Biochemist: Which surface of the target, 6-carboxy-5,6,7,8-tetrahydropterin synthase, does this minibinder cover?

The target sequence is MLDNNTFMIKVTIKHAFQAAVSLRNYDGPCAQLHGHTYKVSATFSAIKTTNDMVIDFYEAKKWIEETVKPLDYSHINTVKPFDRINPTSENICYWIYQTLQEKIPNSIAIQSVTLAENDTCHVTYEPDAKNQ

The starting binder is GKREVLEEMLEEVQKLVKREDISGEEFAEELAEIVDRQLEKGLLSMETTFEIVFALDEVVDHKKDKEEAKKYGEKLIELLEKLLAEQ

The predicted pose of the binder on its target:
Amino acid sequence: MLDNNTFMIKVTIKHAFQAAVSLRNYDGPCAQLHGHTYKVSATFSAIKTTNDMVIDFYEAKKWIEETVKPLDYSHINTVKPFDRINPTSENICYWIYQTLQEKIPNSIAIQSVTLAENDTCHVTYEPDAKNQ
Amino acid sequence: GKREVLEEMLEEVQKLVKREDISGEEFAEELAEIVDRQLEKGLLSMETTFEIVFALDEVVDHKKDKEEAKKYGEKLIELLEKLLAEQ
């Protein structure tokens, strides 16, 4: 419940990482090992109750960097849980959300995570409010 | 559908946990085979799939200790029962 002196703010932080991937159970070209420069965009929200900063860009960049570190310069198919879960952009995006959720303060929510495998195709995961 | 996959997985895992004649490594390997086969059907949600795989990874991480591996196998049973109750 917000009063007249509070409001929700949103902050979006972007980061890129490089990785190789192959899709399982798929007959198209993506079944062969191939690489992407993945671009991650995470939108955080918080309730602003003061005139001071409520989301620190420096810390938010670190949360994202630490989250994707195991994927960066890797063959994603060998990184848990993608040794069992097909490393589709949808599944990688959800994994980034789950891992990022573990790193953020309780006062901050993730509104969305977007993962782009190239300039034209991206996937966005928006968590259900009850999952936060 | 989704309920049938969870029911079959639960039944198979329960039988496996009760076996006394296998090592922790054999238990983890057979458990992984059960989970992989059921997940391959593609009928579970992304969220449910990740939960089950994380639970399986705990079993695999403890495979050298049969007692601990089975303890985490029982936690997977609890997860499956919870998921079925939510259906």

Structural biologist: A patch of short helices and loops, mainly target residues Lys80 to Trp95. The binder lays its third helix across it, with Phe50 among the target's Pro81, Ile85, Tyr94 and Trp95, while binder Asp36 and Asp61 pair with target Arg84 and Lys80. All structures and binding effects here are computed, and only experiments could confirm them.

Biochemist: What does E47Y/V53I/L56E do to the binder?

Structural biologist: Predicted affinity falls sharply. Binder Glu47 originally rests against target Tyr94, Val53 against Arg84 and Ile85, and Leu56 against Arg84. The variant cannot be placed reliably, so its contacts are unknown. The starting design remains the running best.

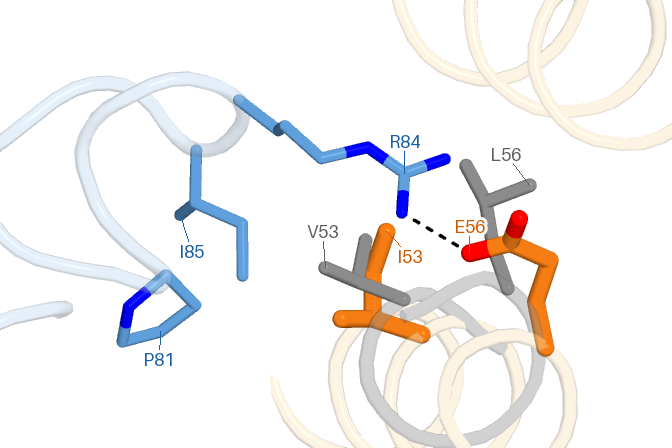
V53I and L56E near target Pro81, Arg84 and Ile85, with old side chains gray, new ones orange and target residues blue. The close-ups each come from a single predicted structure, whose polar contacts are dashed; the text follows the consensus of the predictions, so the two can differ.

Biochemist: And E30R/D57Y/V60E?

Structural biologist: It is predicted to improve binding and becomes the running best. Binder Asp57 and Val60 only graze the target. Tyr57 now lies against target Lys80 and Pro81 and hydrogen-bonds to Asp83, while Glu60 forms a salt bridge with target Arg84. Both plausibly help, whereas position 30 stays out of contact.

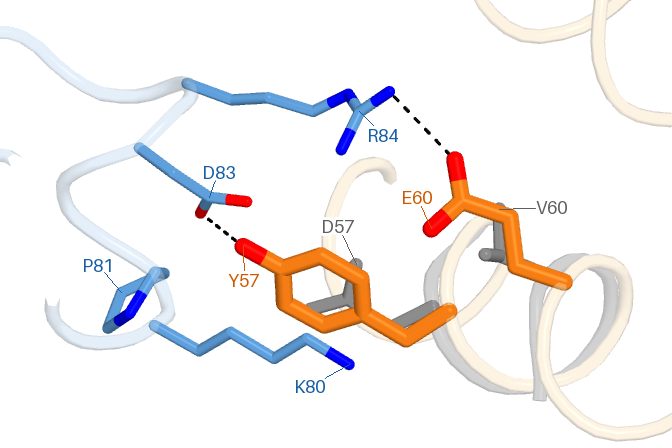
D57Y and V60E beside target Lys80, Pro81, Asp83 and Arg84.

Biochemist: What about K2E/A32G?

Structural biologist: Computed binding goes up, and both edits carry forward. The contacts don't explain it: binder position 2 has no lasting contact, and position 32 just brushes target Arg84 before and after.

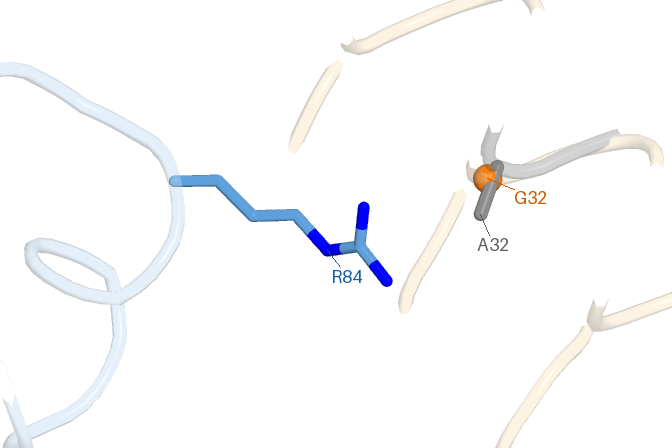
A32G near target Arg84.

Biochemist: How does D36W/L39A/E60Y fare?

Structural biologist: It is predicted to destabilize the complex greatly and is dropped. Binder Asp36 and Glu60 both give up salt bridges to target Arg84. Trp36 leans on that arginine and Ile85, but Ala39 and Tyr60 make no lasting contact. Binder Glu40 picks up a bridge to the arginine, apparently too little compensation.

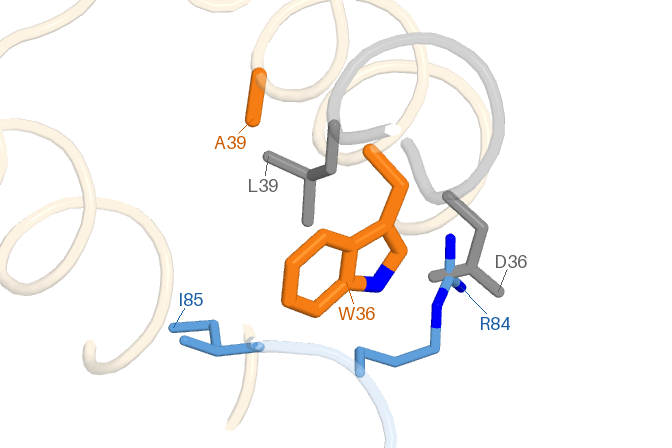
D36W and L39A beside target Arg84 and Ile85.

Biochemist: What happens with V53T/L56D/Y57W?

Structural biologist: Computed binding goes far down, and the variant is set aside with no trustworthy placement. The edits make two nonpolar binder contacts with target Arg84 more polar and remove the hydroxyl available to target Asp83. Any of these could matter.

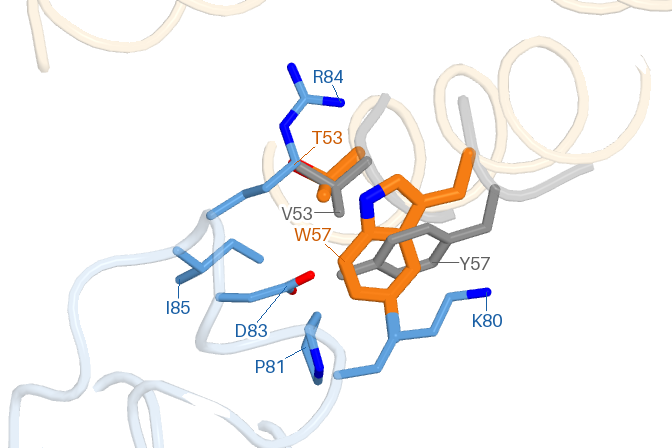
Y57W and V53T near target Lys80, Pro81, Asp83, Arg84 and Ile85.

Biochemist: And T48D/T49R/E86Q?

Structural biologist: Predicted affinity rises, giving a new running best. Binder Arg49 keeps threonine's contact with target Ile85 and adds a hydrogen bond to Asn91, probably because its long chain can cover a nonpolar surface and still reach a polar partner. Binder Leu39 also settles against target Arg84. Positions 48 and 86 stay off the interface.

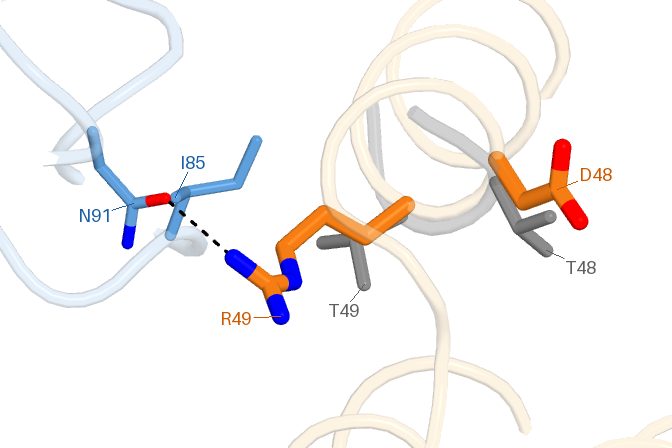
T49R and T48D near target Ile85 and Asn91.

Biochemist: What comes of F54V/L56A/E60R?

Structural biologist: It is predicted to impair binding severely and is discarded. The edits shrink binder side chains touching target Pro81 and Arg84, and replace that arginine's acidic partner with a like charge. Repulsion is plausible, but the modelled arrangement is too uncertain to tell.

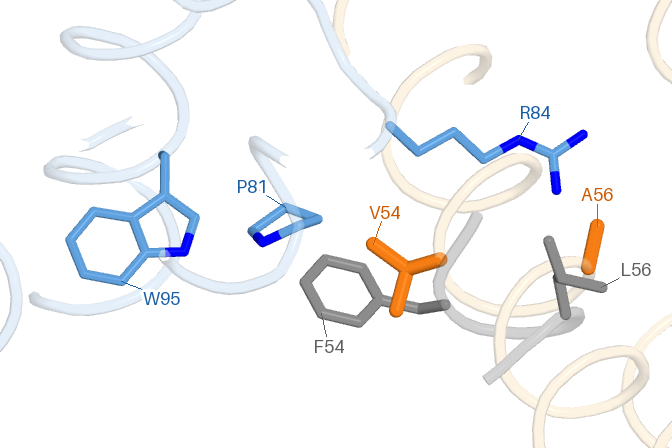
F54V and L56A near target Pro81, Arg84 and Trp95.

Biochemist: How about E26Q/E29K/K66L?

Structural biologist: Computed binding is essentially unchanged, so the running best stands. These binder positions, in the second and fourth helices, engage the target neither before nor after.

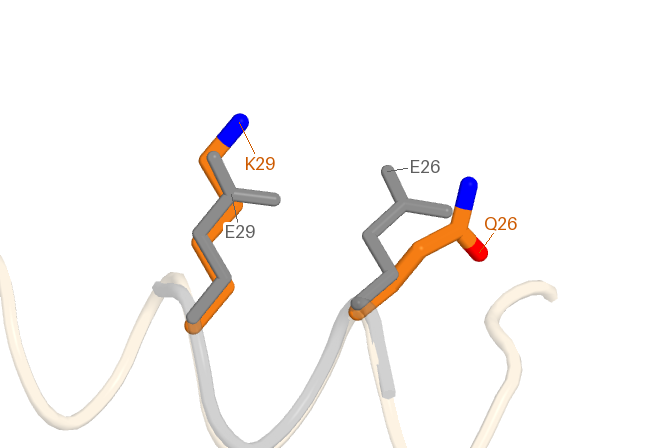
E26Q and E29K, with no target residue close enough to draw.

Biochemist: And V5S/K15E/E68K?

Structural biologist: Predicted affinity holds about level, and the edits are not kept. Old and new side chains alike lack stable target contacts, even where the charge reverses.

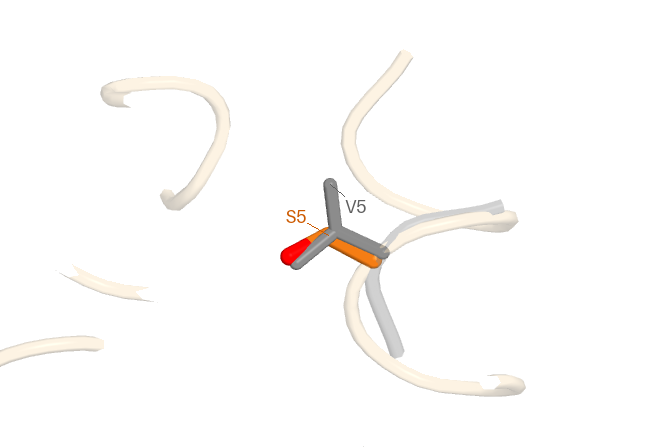
V5S, with no target residue near enough to show.

Biochemist: What does L39K/F50Y/Y57F do?

Structural biologist: Predicted affinity falls steeply, so we keep the running best. Binder Lys39 stays against target Arg84 and hydrogen-bonds to its backbone, while Tyr50 bonds to the backbone of target Asn91. Phe57 touches target Lys80, Pro81 and Arg84 but loses the bond to Asp83. That loss, a hydroxyl in a largely nonpolar site or lysine's charge beside arginine may outweigh the new bonds.

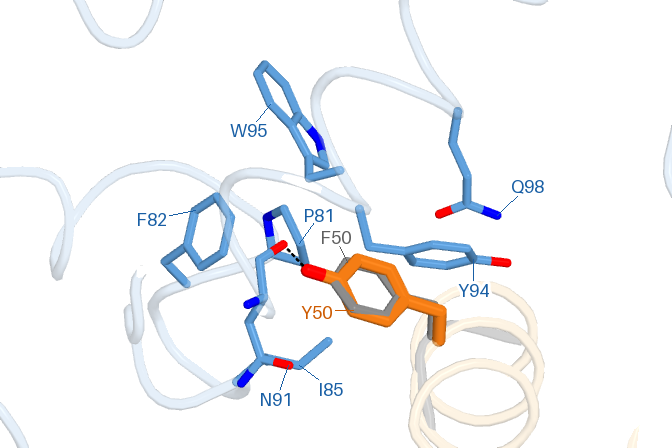
F50Y among target Pro81, Ile85, Asn91, Tyr94 and Trp95.

Biochemist: What about R3K/V5S/F54D?

Structural biologist: This variant is predicted to stabilize the complex and becomes the running best. Binder Phe54 touches target Pro81, whereas Asp54 and both first-helix positions make no lasting contact. The ring appears dispensable, though the contacts leave the gain unexplained.

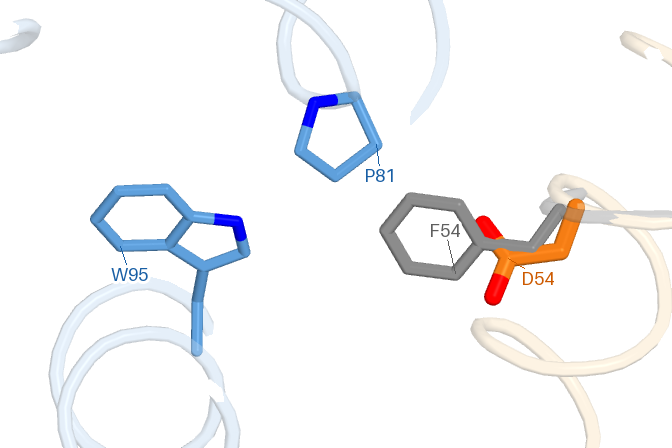
F54D near target Pro81 and Trp95.

Biochemist: And E47Q/F50I/Y57N?

Structural biologist: Computed binding goes down a long way, and nothing is kept. Binder Gln47 still meets target Tyr94, but Ile50 loses target Pro81 and Asn91, and Asn57 retains only target Lys80. The smaller side chains probably cover this surface less well than the rings.

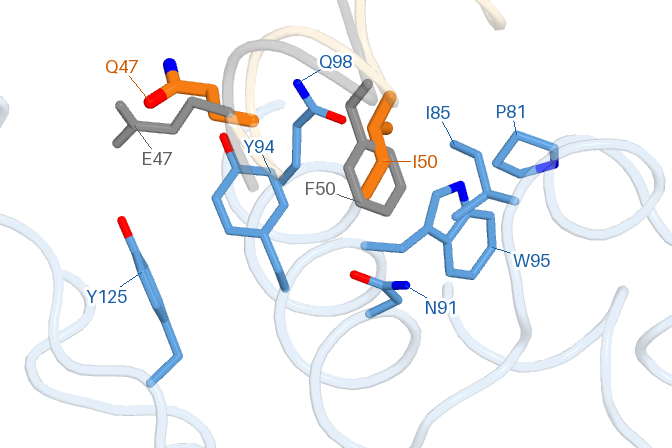
F50I and E47Q near target Pro81, Ile85, Asn91, Tyr94 and Trp95.

Biochemist: How does L56R/E60Y turn out?

Structural biologist: It is predicted to impair binding greatly and is dropped. Binder Arg56 touches target Arg84 as leucine does, but brings a positive charge close, just as Tyr60 gives up the salt bridge. Binder Leu39 also loses that arginine. An electrostatic mismatch is a reasonable inference.

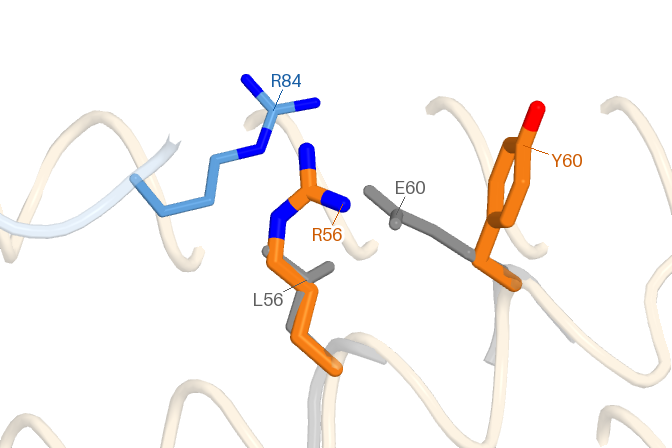
L56R and E60Y beside target Arg84.

Biochemist: What happens with M46Q/E47R/V53E?

Structural biologist: Predicted affinity falls heavily, leaving the running best in place. There, binder Met46 lies against target Glu90 and Tyr94, Glu47 against Tyr94 and Val53 against Ile85. A charge facing isoleucine could be costly, but no dependable structure emerges to show it.

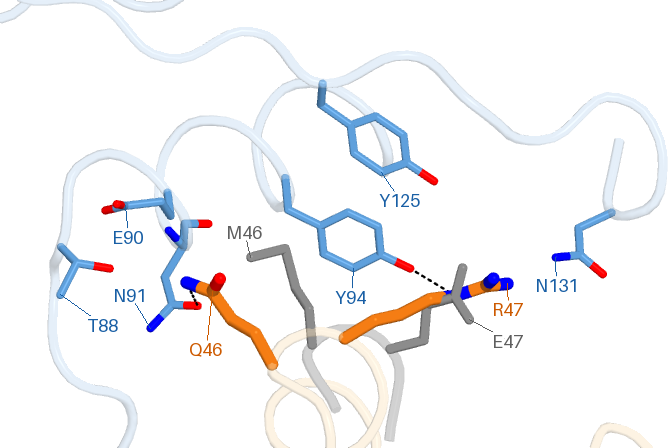
M46Q and E47R near target Glu90, Asn91, Tyr94 and Tyr125.

Biochemist: And V53L/L56W/E60G?

Structural biologist: The variant is predicted to destabilize the complex markedly and is not adopted. Binder Leu53 reaches target Pro81 and Arg84 as well as Ile85, and Trp56 stays against Arg84. Gly60, however, forfeits the salt bridge and may weaken the helix, and binder Arg49 loses its bond to target Asn91. Extra bulk apparently does not replace those polar links.

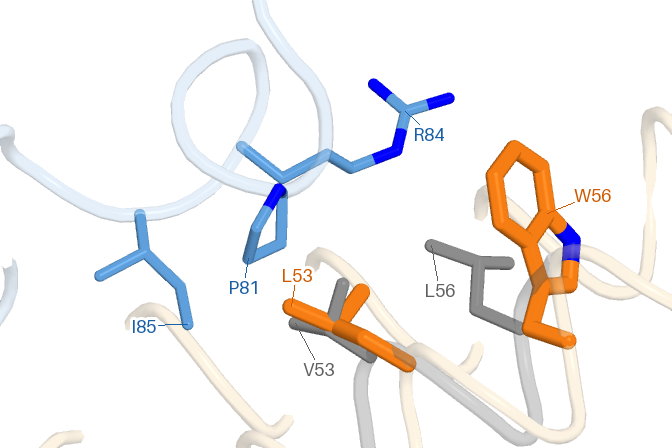
V53L and L56W against target Pro81, Arg84 and Ile85.

Biochemist: What about D36Q/F50W/Y57R?

Structural biologist: Computed binding goes down sharply, so it is discarded. Binder Gln36 offers target Arg84 a hydrogen bond in place of a salt bridge. Trp50 gains target Phe82 but loses Asn91. Arg57 pairs with target Asp83, yet sits close to Lys80 and Arg84, whose positive charges may cancel the benefit.

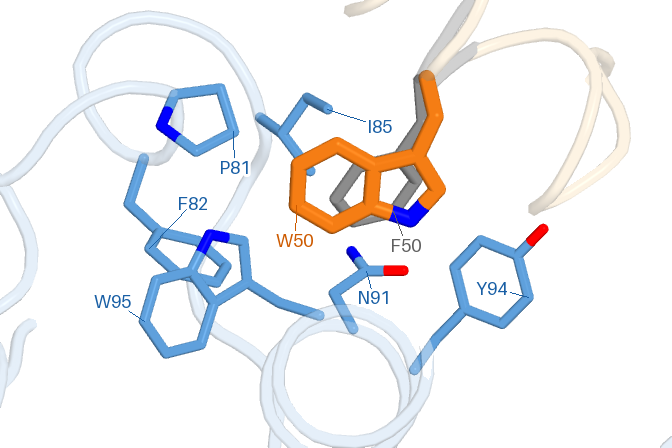
F50W among target Pro81, Phe82, Ile85, Asn91, Tyr94 and Trp95.

Biochemist: How does L39M/E40D/M46N fare?

Structural biologist: Predicted affinity falls by a wide margin, and the running best stays. Binder Met39 adds target Ile85 to its Arg84 contact. But Asp40 hardly reaches target Asn25, which glutamate touches, and Asn46 only skims target Asn91 and Tyr94, where methionine covers Glu90 and Tyr94. Shorter reach may be the problem.

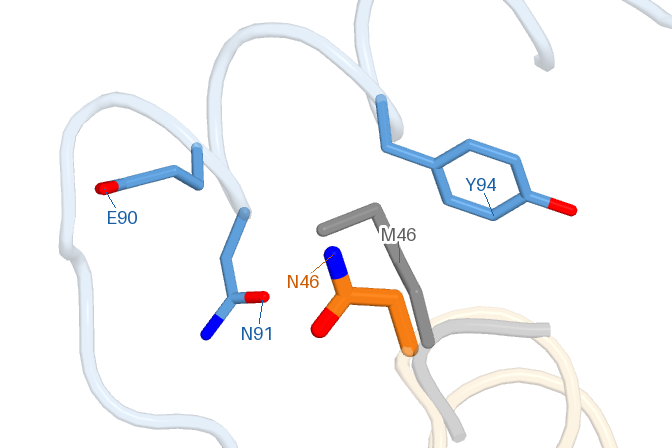
M46N near target Glu90, Asn91 and Tyr94.

Biochemist: And M46H/V53I?

Structural biologist: It is predicted to impair binding strongly and is not kept. Binder His46 preserves the contacts with target Glu90 and Tyr94 and adds a hydrogen bond to Asn91, while Ile53 touches target Arg84 as well as Ile85. These contacts don't account for the loss.

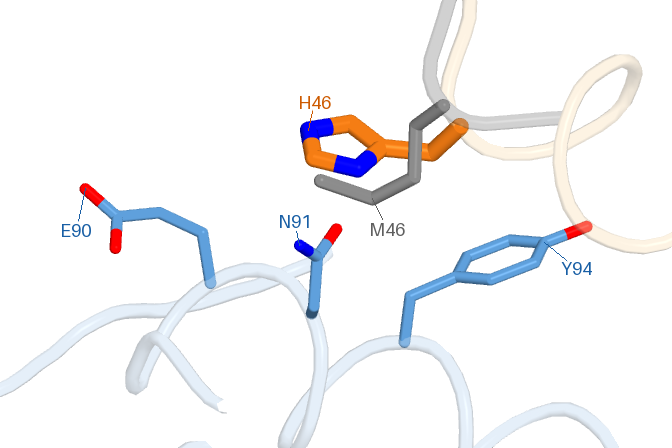
M46H beside target Glu90, Asn91 and Tyr94.

Biochemist: Which design is best overall?

Structural biologist: The one combining E30R/D57Y/V60E, K2E/A32G, T48D/T49R/E86Q and R3K/V5S/F54D. Its predicted affinity is far above the starting design's, and its interface is modelled with confidence.

Its sequence is GEKESLEEMLEEVQKLVKREDISGEEFAERLGEIVDRQLEKGLLSMEDRFEIVDALYEVEDHKKDKEEAKKYGEKLIELLEKLLAQQ

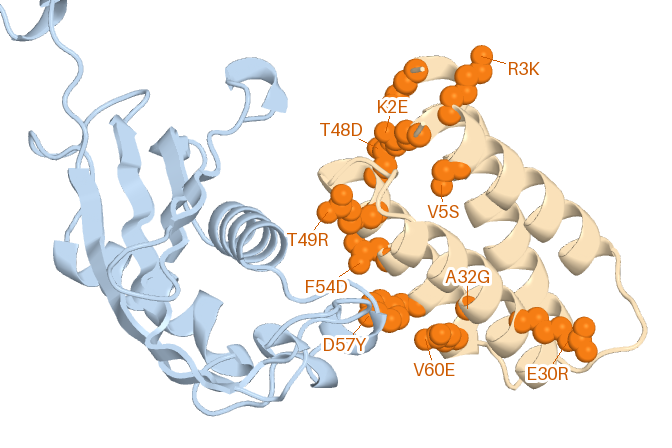
The final complex, with the target pale blue, the binder pale orange and side chains that differ from the start as orange spheres.

Biochemist: So what does this target want from a binder?

Structural biologist: Every variant combines edits, so individual preferences are inferences. The predictions favor surrounding target Arg84 with acids at binder positions 36 and 60 and leucines at 39 and 56. They favor binder Phe50 in the largely nonpolar site formed by target Pro81, Ile85, Asn91, Tyr94 and Trp95, with a small valine at 53 against Ile85.

Two binder residues combine surface contact with a hydrogen bond: Tyr57, bonding to target Asp83, and Arg49, bonding to Asn91. At the edges, long side chains seem to suit, with binder Met46 and Glu47 against target Tyr94, and Glu40 against Asn25. Binder position 54 needs no ring.

The predictions argue against positive charge near target Lys80 and Arg84, removing that arginine's acidic partners, and reshaping the binder's nonpolar side chains at 46, 50, 53 and 56, even when a replacement makes more contacts.